# Minibinder variants against Pseudomonas AlgF

A loop leucine, flanked by lysine and glutamine, lay at the center of the site on the target, the Pseudomonas alginate biosynthesis protein AlgF. All structures and changes in binding came from computation, not measurement.

Target sequence: MNAKQLSAPQVFAPAGSTPLTEISVSTYRTQVDVVINGLPGGANVTVDFKVDGLEAKHDKGTAVANQPLRIPLQAAAYKLQEGKNAQITYTIDGSPVVSPALNIKIVK

Starting binder: SNEEAYRFLIKKEEELRYRIDTKLKKKVEEGGDPEEMKKEKSELHDYVAETLVRILENVEDKKITMEEAKVKVRKLERKVDRILNQ

Predicted starting complex, target first:
């Protein structure tokens, strides 16, 4: 069996070192960071961000071997979505496989 | 007040998203390409969100008044309607 299972993404505070359990719009006025582990070096990644089925916002980054990929998610994506749930996935460009979703609540 | 602006803009984003979704669903029902409409929906949602957040920031930073914010929202509404009716 190939060990090609993607891990779910995480969300961190800007420059933070621990995963968030919620996105506070009043705390994170400019951005949060999407953090993805376990990617092959050189992988080009597209992040999807959805809020309660609203259309995805796509952000991109390129992984470096043995390092987490950290992609800013700008506040425009979540600031006016207080009280809703976000679903965050990613894909590696050139692959049809979609990561497991992170489900995270957007709060005040 | 900043809370008043925040609540107003939340409501406007919900209204504009609903209008966008409804119109583009109708275009698909009338024979429009679902994938093109899905892409247009995403682009309009992003444009609306980015514009409304910029308006909110300008109110919070006292660069514009609440009345000026309402004018900018009406301009956004007209722009979205124009795009949807192309």
């Amino acid at each position: 069996m190939n060990a090609k299972q993607l891990s779910a993404p995480q969300v961190f505070a800007p420059a933070g070192s621990t995963p968030l359990t919620e996105i506070s719009v009043s705390t994170y006025r400019t951005q949060v960071d999407v953090v993805i582990n376990g990617l092959p070096g050189g992988a080009n990644v597209t992040v999807d961000f959805k809020v309660d089925g609203l259309e995805a916002k796509h952000d991109k980054g390129t992984a470096v071997a043995n390092q987490p990929l950290r992609i800013p998610l700008q506040a425009a994506a979540y600031k006016l979505q207080e009280g809703k749930n976000a679903q965050i996935t990613y894909t590696i460009d050139g692959s049809p496989v979609v990561s497991p979703a992170l489900n995270i609540k957007i709060v005040k | 007040s900043n809370e008043e602006a925040y609540r107003f803009l939340i409501k406007k984003e919900e209204e504009l998203r609903y209008r966008i979704d409804t119109k583009l669903k109708k275009k698909v029902e009338e024979g429009g390409d679902p994938e093109e409409m899905k892409k247009e929906k995403s682009e309009l949602h992003d444009y609306v969100a980015e514009t409304l957040v910029r308006i909110l920031e300008n109110v919070e930073d006292k660069k514009i008044t609440m009345e000026e914010a309402k004018v900018k929202v009406r301009k956004l509404e007209r722009k979205v309607d124009r795009i949807l009716n192309q």

In this first baseline, the binder surrounded target Leu80 with Tyr6, Leu9, Ile10 and Glu13 from helix 1, and Leu52 and Val53 from helix 2. Its glutamates paired with target Arg29, Lys57, Lys79, Lys84 and Lys108.

## Step 1: Tyr6Ala and Ser42Arg

Tyr6Ala with Ser42Arg was predicted to be neutral, leaving the baseline unchanged. Alanine gave up tyrosine's packing against target Leu80 and Glu82 and its hydrogen bonds to Glu82 and the Lys79 backbone. On helix 2, where serine had only grazed the target, arginine hydrogen-bonded to His58 and the Ala56 backbone.

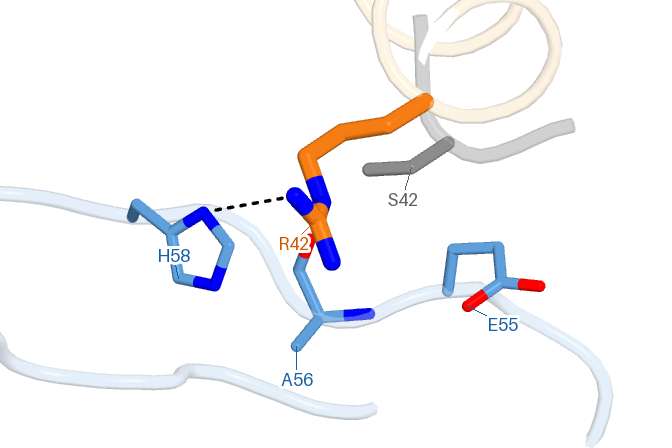
Ser42Arg near target Glu55, Ala56 and His58, with the old side chain gray, the new one orange and target residues blue. These views use one predicted model apiece and draw its polar contacts as dashes; only those that persist from model to model count as bonds in the text.

## Step 2: Ile10Trp and Leu56Val

Combining Ile10Trp and Leu56Val was computed to be unfavorable, and both were dropped. Ile10 had rested against target Leu80, and Leu56 against Lys79. The variant could not be placed reliably, so contacts did not explain the loss.

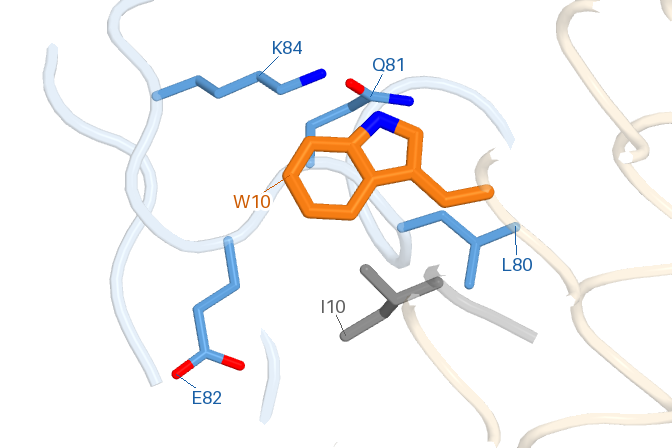
Ile10Trp beside target Leu80, Gln81, Glu82 and Lys84.

## Step 3: Tyr6Lys and Arg17Lys

Tyr6Lys plus Arg17Lys scored about level with the baseline, which stayed. Lys6 replaced the ring's packing and hydrogen bonds with a salt bridge to target Glu82, perhaps a fair exchange. Binder position 17 made little contact before or after.

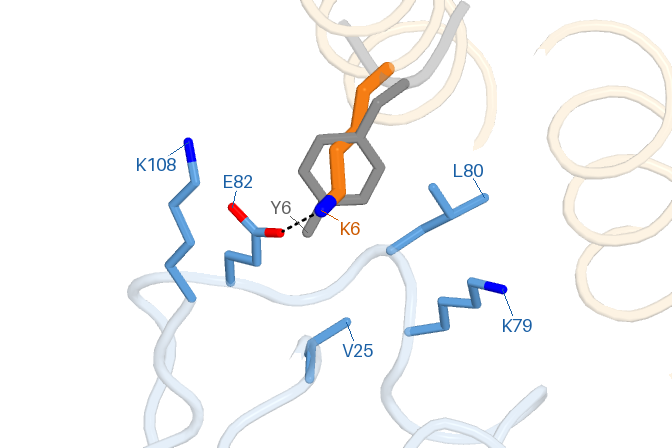
Tyr6Lys with target Lys79, Leu80 and Glu82.

## Step 4: Gly32Lys

Gly32Lys made no appreciable predicted difference and was not kept. Neither residue at this binder loop position held a steady contact with the target, although salt bridges changed elsewhere.

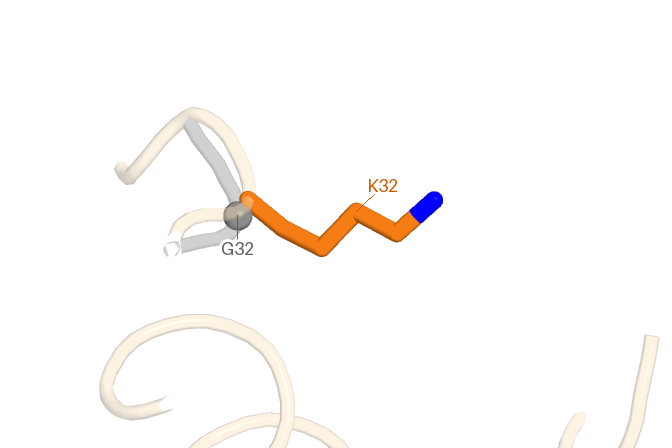
Gly32Lys, with the old binder laid onto the new pose and no target residue close enough to draw.

## Step 5: Leu9Ile

The Leu9Ile variant was expected to be a weaker binder and was set aside. Leu9 had touched target Leu80. Isoleucine branches nearer the backbone, which may have suited the helix or its packing less well, but there was no dependable pose to confirm this.

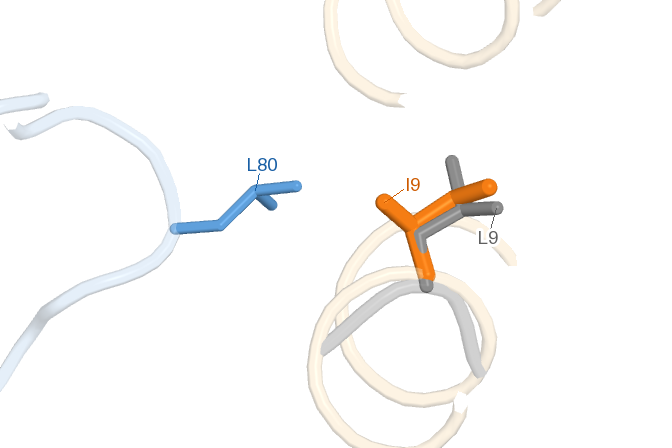
Leu9Ile near target Leu80, with the variant laid onto the baseline pose.

## Step 6: Tyr6Gln and Ala49Phe

With Tyr6Gln and Ala49Phe, the design was predicted to bind worse and was discarded. The pair removed a ring from beside target Leu80 and added one where alanine had skimmed target Ala76. The resulting contacts were uncertain.

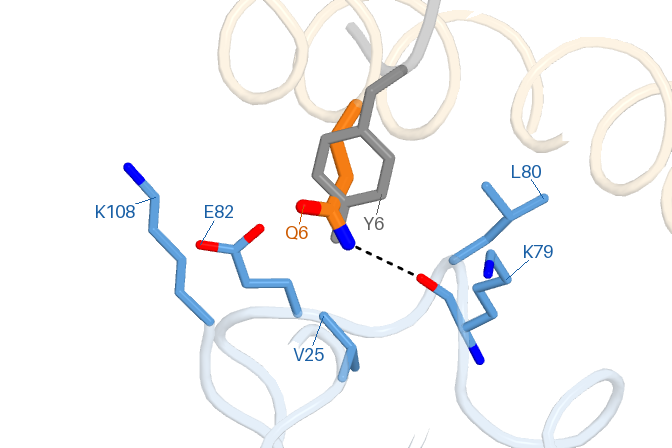
Tyr6Gln alongside target Lys79, Leu80 and Glu82.

## Step 7: Ala49Phe

Ala49Phe alone was also predicted to be deleterious and was rejected, so it could have accounted for the preceding loss. A large ring probably lacked room beside target Ala76, though the pose again remained unresolved.

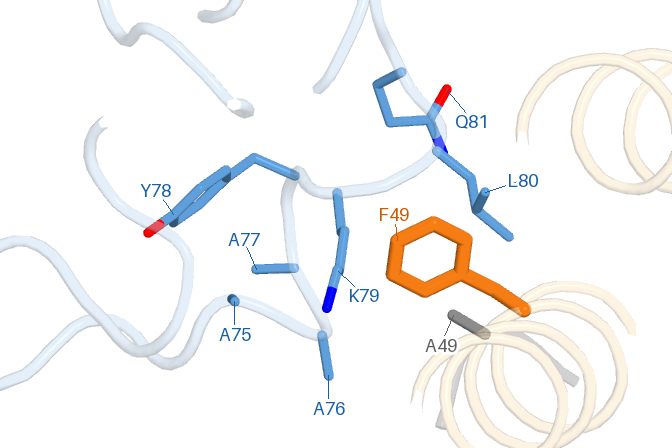
Ala49Phe and the target stretch from Ala75 to Gln81.

## Step 8: Tyr6Ala

By itself, Tyr6Ala was computed to be neutral, and the baseline stood. The tyrosine's contacts with the target loop vanished and the binder shifted, leaving Ala6 just brushing target Ala76. Ser42Arg had therefore apparently not been needed to offset this mutation in step 1.

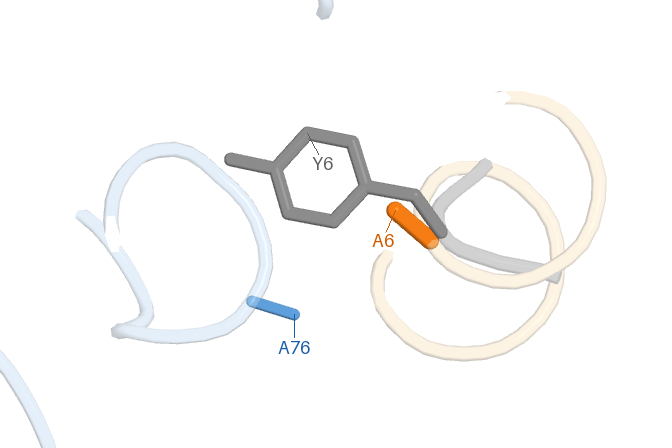
Tyr6Ala near target Ala76, with the old binder laid onto the new pose.

## Step 9: Ser42Lys

Ser42Lys left predicted binding much the same and was not adopted. The longer side chain lay against target Glu55 and His58. As with arginine here, extra contact seemed to add little.

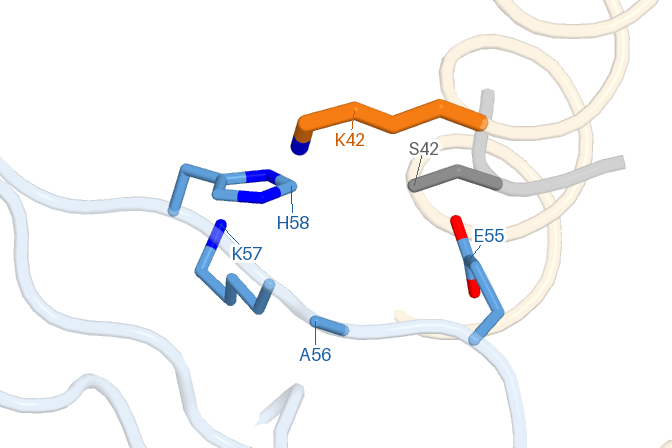
Ser42Lys facing target Glu55, Ala56, Lys57 and His58.

## Step 10: Ile10Arg and Gly32Lys

Ile10Arg with Gly32Lys was predicted to bind far better and became the baseline. Arg10 preserved isoleucine's contact with target Leu80, hydrogen-bonded to the Glu82 backbone and lay against Lys84 despite their like charges. Binder Tyr6 gained backbone hydrogen bonds to target Leu80, Gln81 and Glu82, while binder Glu3 and Glu50 lost their salt bridges.

Lys32 still made no steady contact and had been neutral alone, so arginine was the likely cause. Its long hydrocarbon stem can cover a leucine while its tip donates hydrogen bonds to a loop's exposed carbonyls.

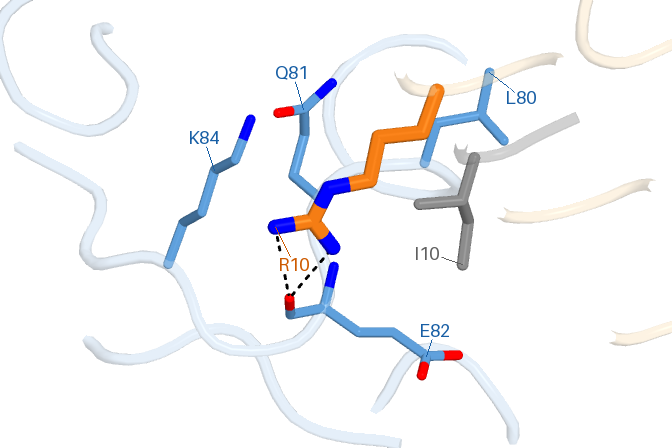
Ile10Arg with target Leu80, Gln81, Glu82 and Lys84.

## Step 11: Arg10Tyr and Val53Met

Arg10Tyr with Val53Met was inferior by the score, and neither was retained. Tyr10 kept the packing and the bond to the target Glu82 backbone, and also touched Gln81. Met53 reached target Ala75 but left Leu80, whose backbone also lost its bond from binder Tyr6. A looser hold on Leu80 was a plausible cause, though neither mutation was isolated.

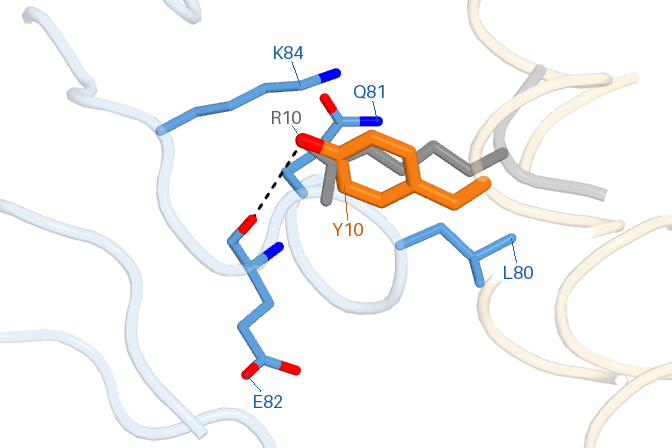
Arg10Tyr next to target Leu80, Gln81, Glu82 and Lys84.

## Step 12: Tyr6Glu and Asp46Pro

Together, Tyr6Glu and Asp46Pro were computed to be highly unfavorable and were abandoned. Tyr6 had bonded along the target backbone from Lys79 to Glu82, and Asp46 had paired with target Lys57. No trustworthy pose emerged. Proline may have disrupted helix 2, and glutamate may have repelled target Glu82.

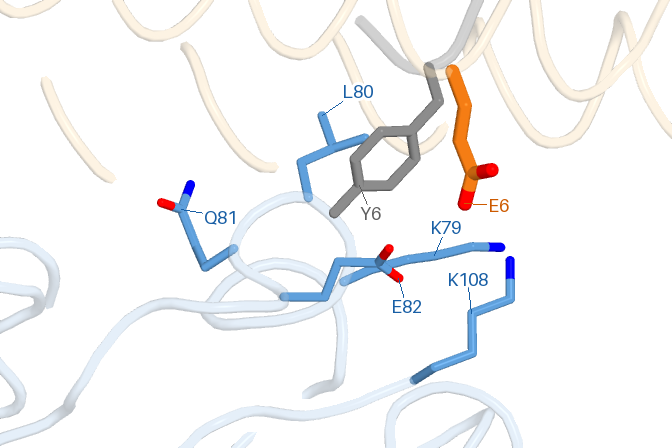
Tyr6Glu by target Lys79 through Glu82 and Lys108.

## Step 13: Glu57Leu

Glu57Leu was predicted to be beneficial and was carried forward. This helix 2 position exchanged a salt bridge with target Lys79 for packing against Arg29. Binder Glu50 and Val53 gained contact with target Ala76 and Ala75, respectively, while helix 1 regained its bridge to target Lys108 but lost some contacts around the Leu80 loop. Covering the nonpolar part of Arg29 may have seated helix 2 better.

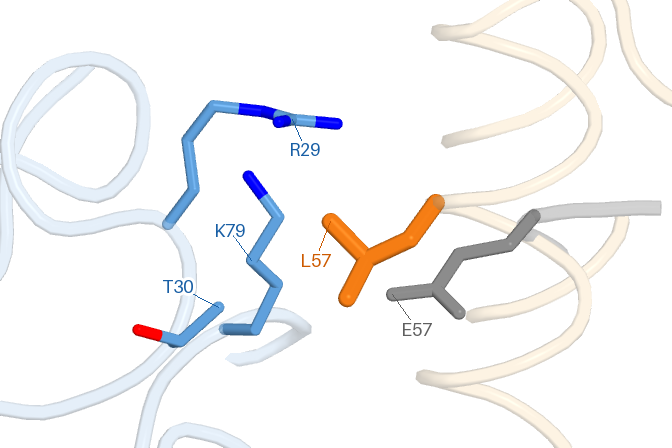
Glu57Leu among target Arg29, Thr30 and Lys79.

## Step 14: Tyr6Ile

Tyr6Ile was expected to give a weaker binder, so tyrosine stayed. Isoleucine scarcely reached target Leu80 and had no hydroxyl to bond with the Leu80 and Glu82 backbone. Since alanine and lysine had been tolerated earlier, tyrosine may have mattered more once Arg10 lay beside it, or isoleucine's branched shape may have fitted poorly.

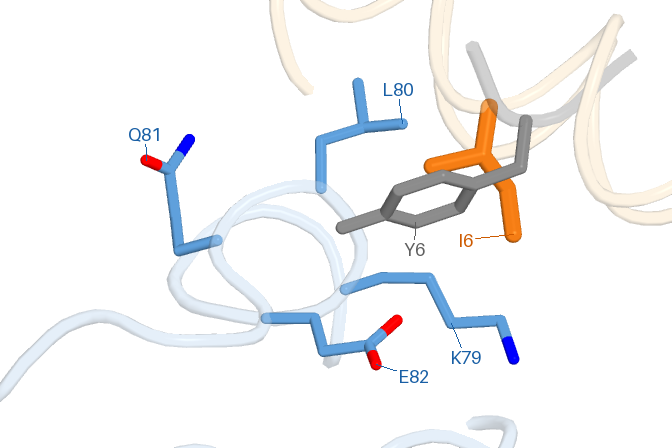
Tyr6Ile beside target Lys79, Leu80, Gln81 and Glu82.

## Step 15: Ala49Leu and Val53Leu

The Ala49Leu and Val53Leu variant was predicted to bind worse and went no further. Leu49 still touched target Ala76, but Leu53 lost valine's contact with Leu80, as methionine had. Binder Glu13 also lost its hydrogen bond to target Gln81. Added bulk at either position might have disturbed a close fit.

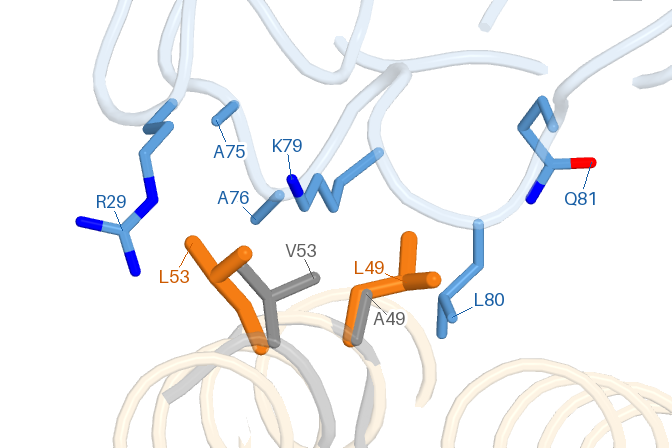
Val53Leu and Ala49Leu with target Ala75, Ala76, Lys79 and Leu80.

## Step 16: Glu13Met

Glu13Met was predicted to be neutral, and glutamate remained. Methionine maintained the packing against target Leu80 without the hydrogen bond to Gln81, suggesting that this bond was dispensable, although binder Tyr6 did regain one to the target Lys79 backbone.

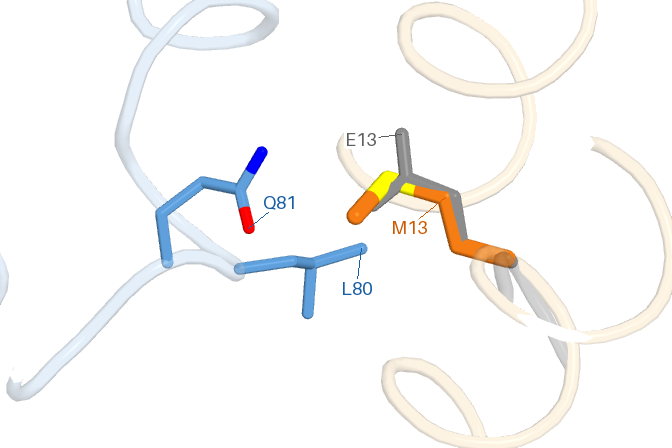
Glu13Met near target Leu80 and Gln81.

## Step 17: Glu50Met

By the score, Glu50Met roughly matched the baseline and did not replace it. Both side chains leaned against target Ala76, a contact that apparently needed no charge.

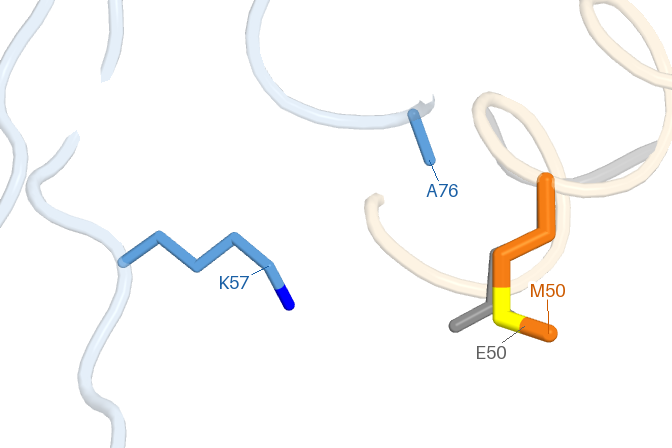
Glu50Met with target Lys57 and Ala76.

## Step 18: Tyr6Lys and Leu9Lys

Pairing Tyr6Lys with Leu9Lys was predicted to be strongly deleterious, and the baseline held. Tyr6 had covered target Leu80 and bonded to the loop backbone, while Leu9 had made only glancing contact with Leu80. The new arrangement was uncertain, but two added charges beside a hydrophobic residue, on a lysine-rich surface, could have been costly.

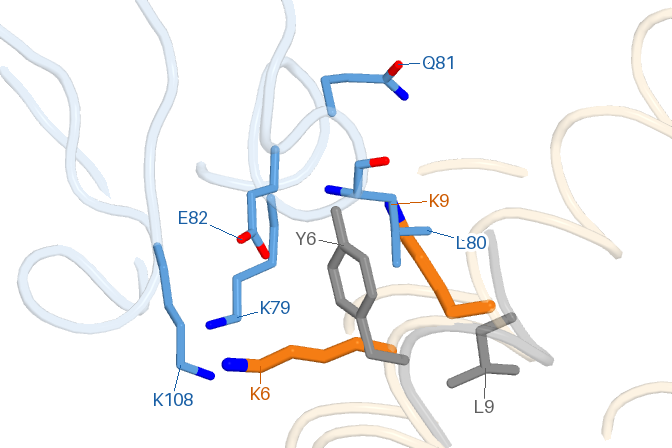
Tyr6Lys and Leu9Lys near target Lys79 through Glu82 and Lys108, with the variant laid onto the baseline pose.

## The final design and the target's preferences

The best design carried Ile10Arg, Gly32Lys and Glu57Leu. It was predicted to bind far better than the start, with a confidently modelled interface.

Final binder: SNEEAYRFLRKKEEELRYRIDTKLKKKVEEGKDPEEMKKEKSELHDYVAETLVRILLNVEDKKITMEEAKVKVRKLERKVDRILNQ

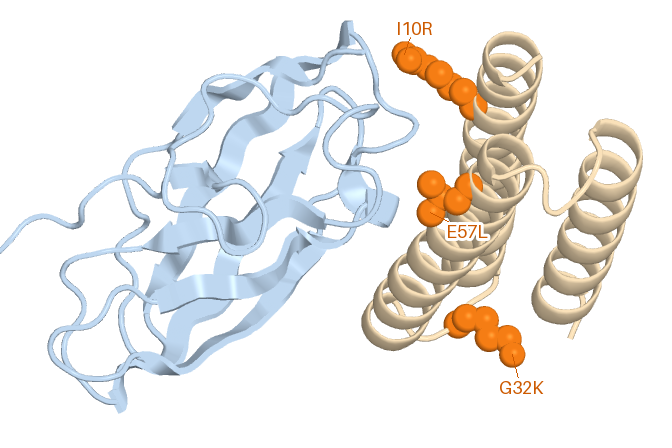
The whole final complex, with the target pale blue, the binder pale orange and side chains that differ from the start as orange spheres.

The predictions favored a binder that covered target Leu80 while hydrogen-bonding to the backbone of its loop, as Tyr6 and Arg10 did. On helix 2, they favored compact Ala49 and Val53 against target Ala76, and nonpolar Leu57 against target Arg29. Acidic binder residues 3, 14, 46, 60 and 61 met the surrounding positive charges, though their individual worth was not isolated. Binder positions 13, 32, 42 and 50 tolerated the substitutions tried.

The predictions argued against a large ring at binder position 49, isoleucine at 9, and replacing Tyr6 once Arg10 was present. On the evidence of paired mutations only, they also disfavored aromatics at 10, longer side chains at 53, lysine at 9 and proline within helix 2.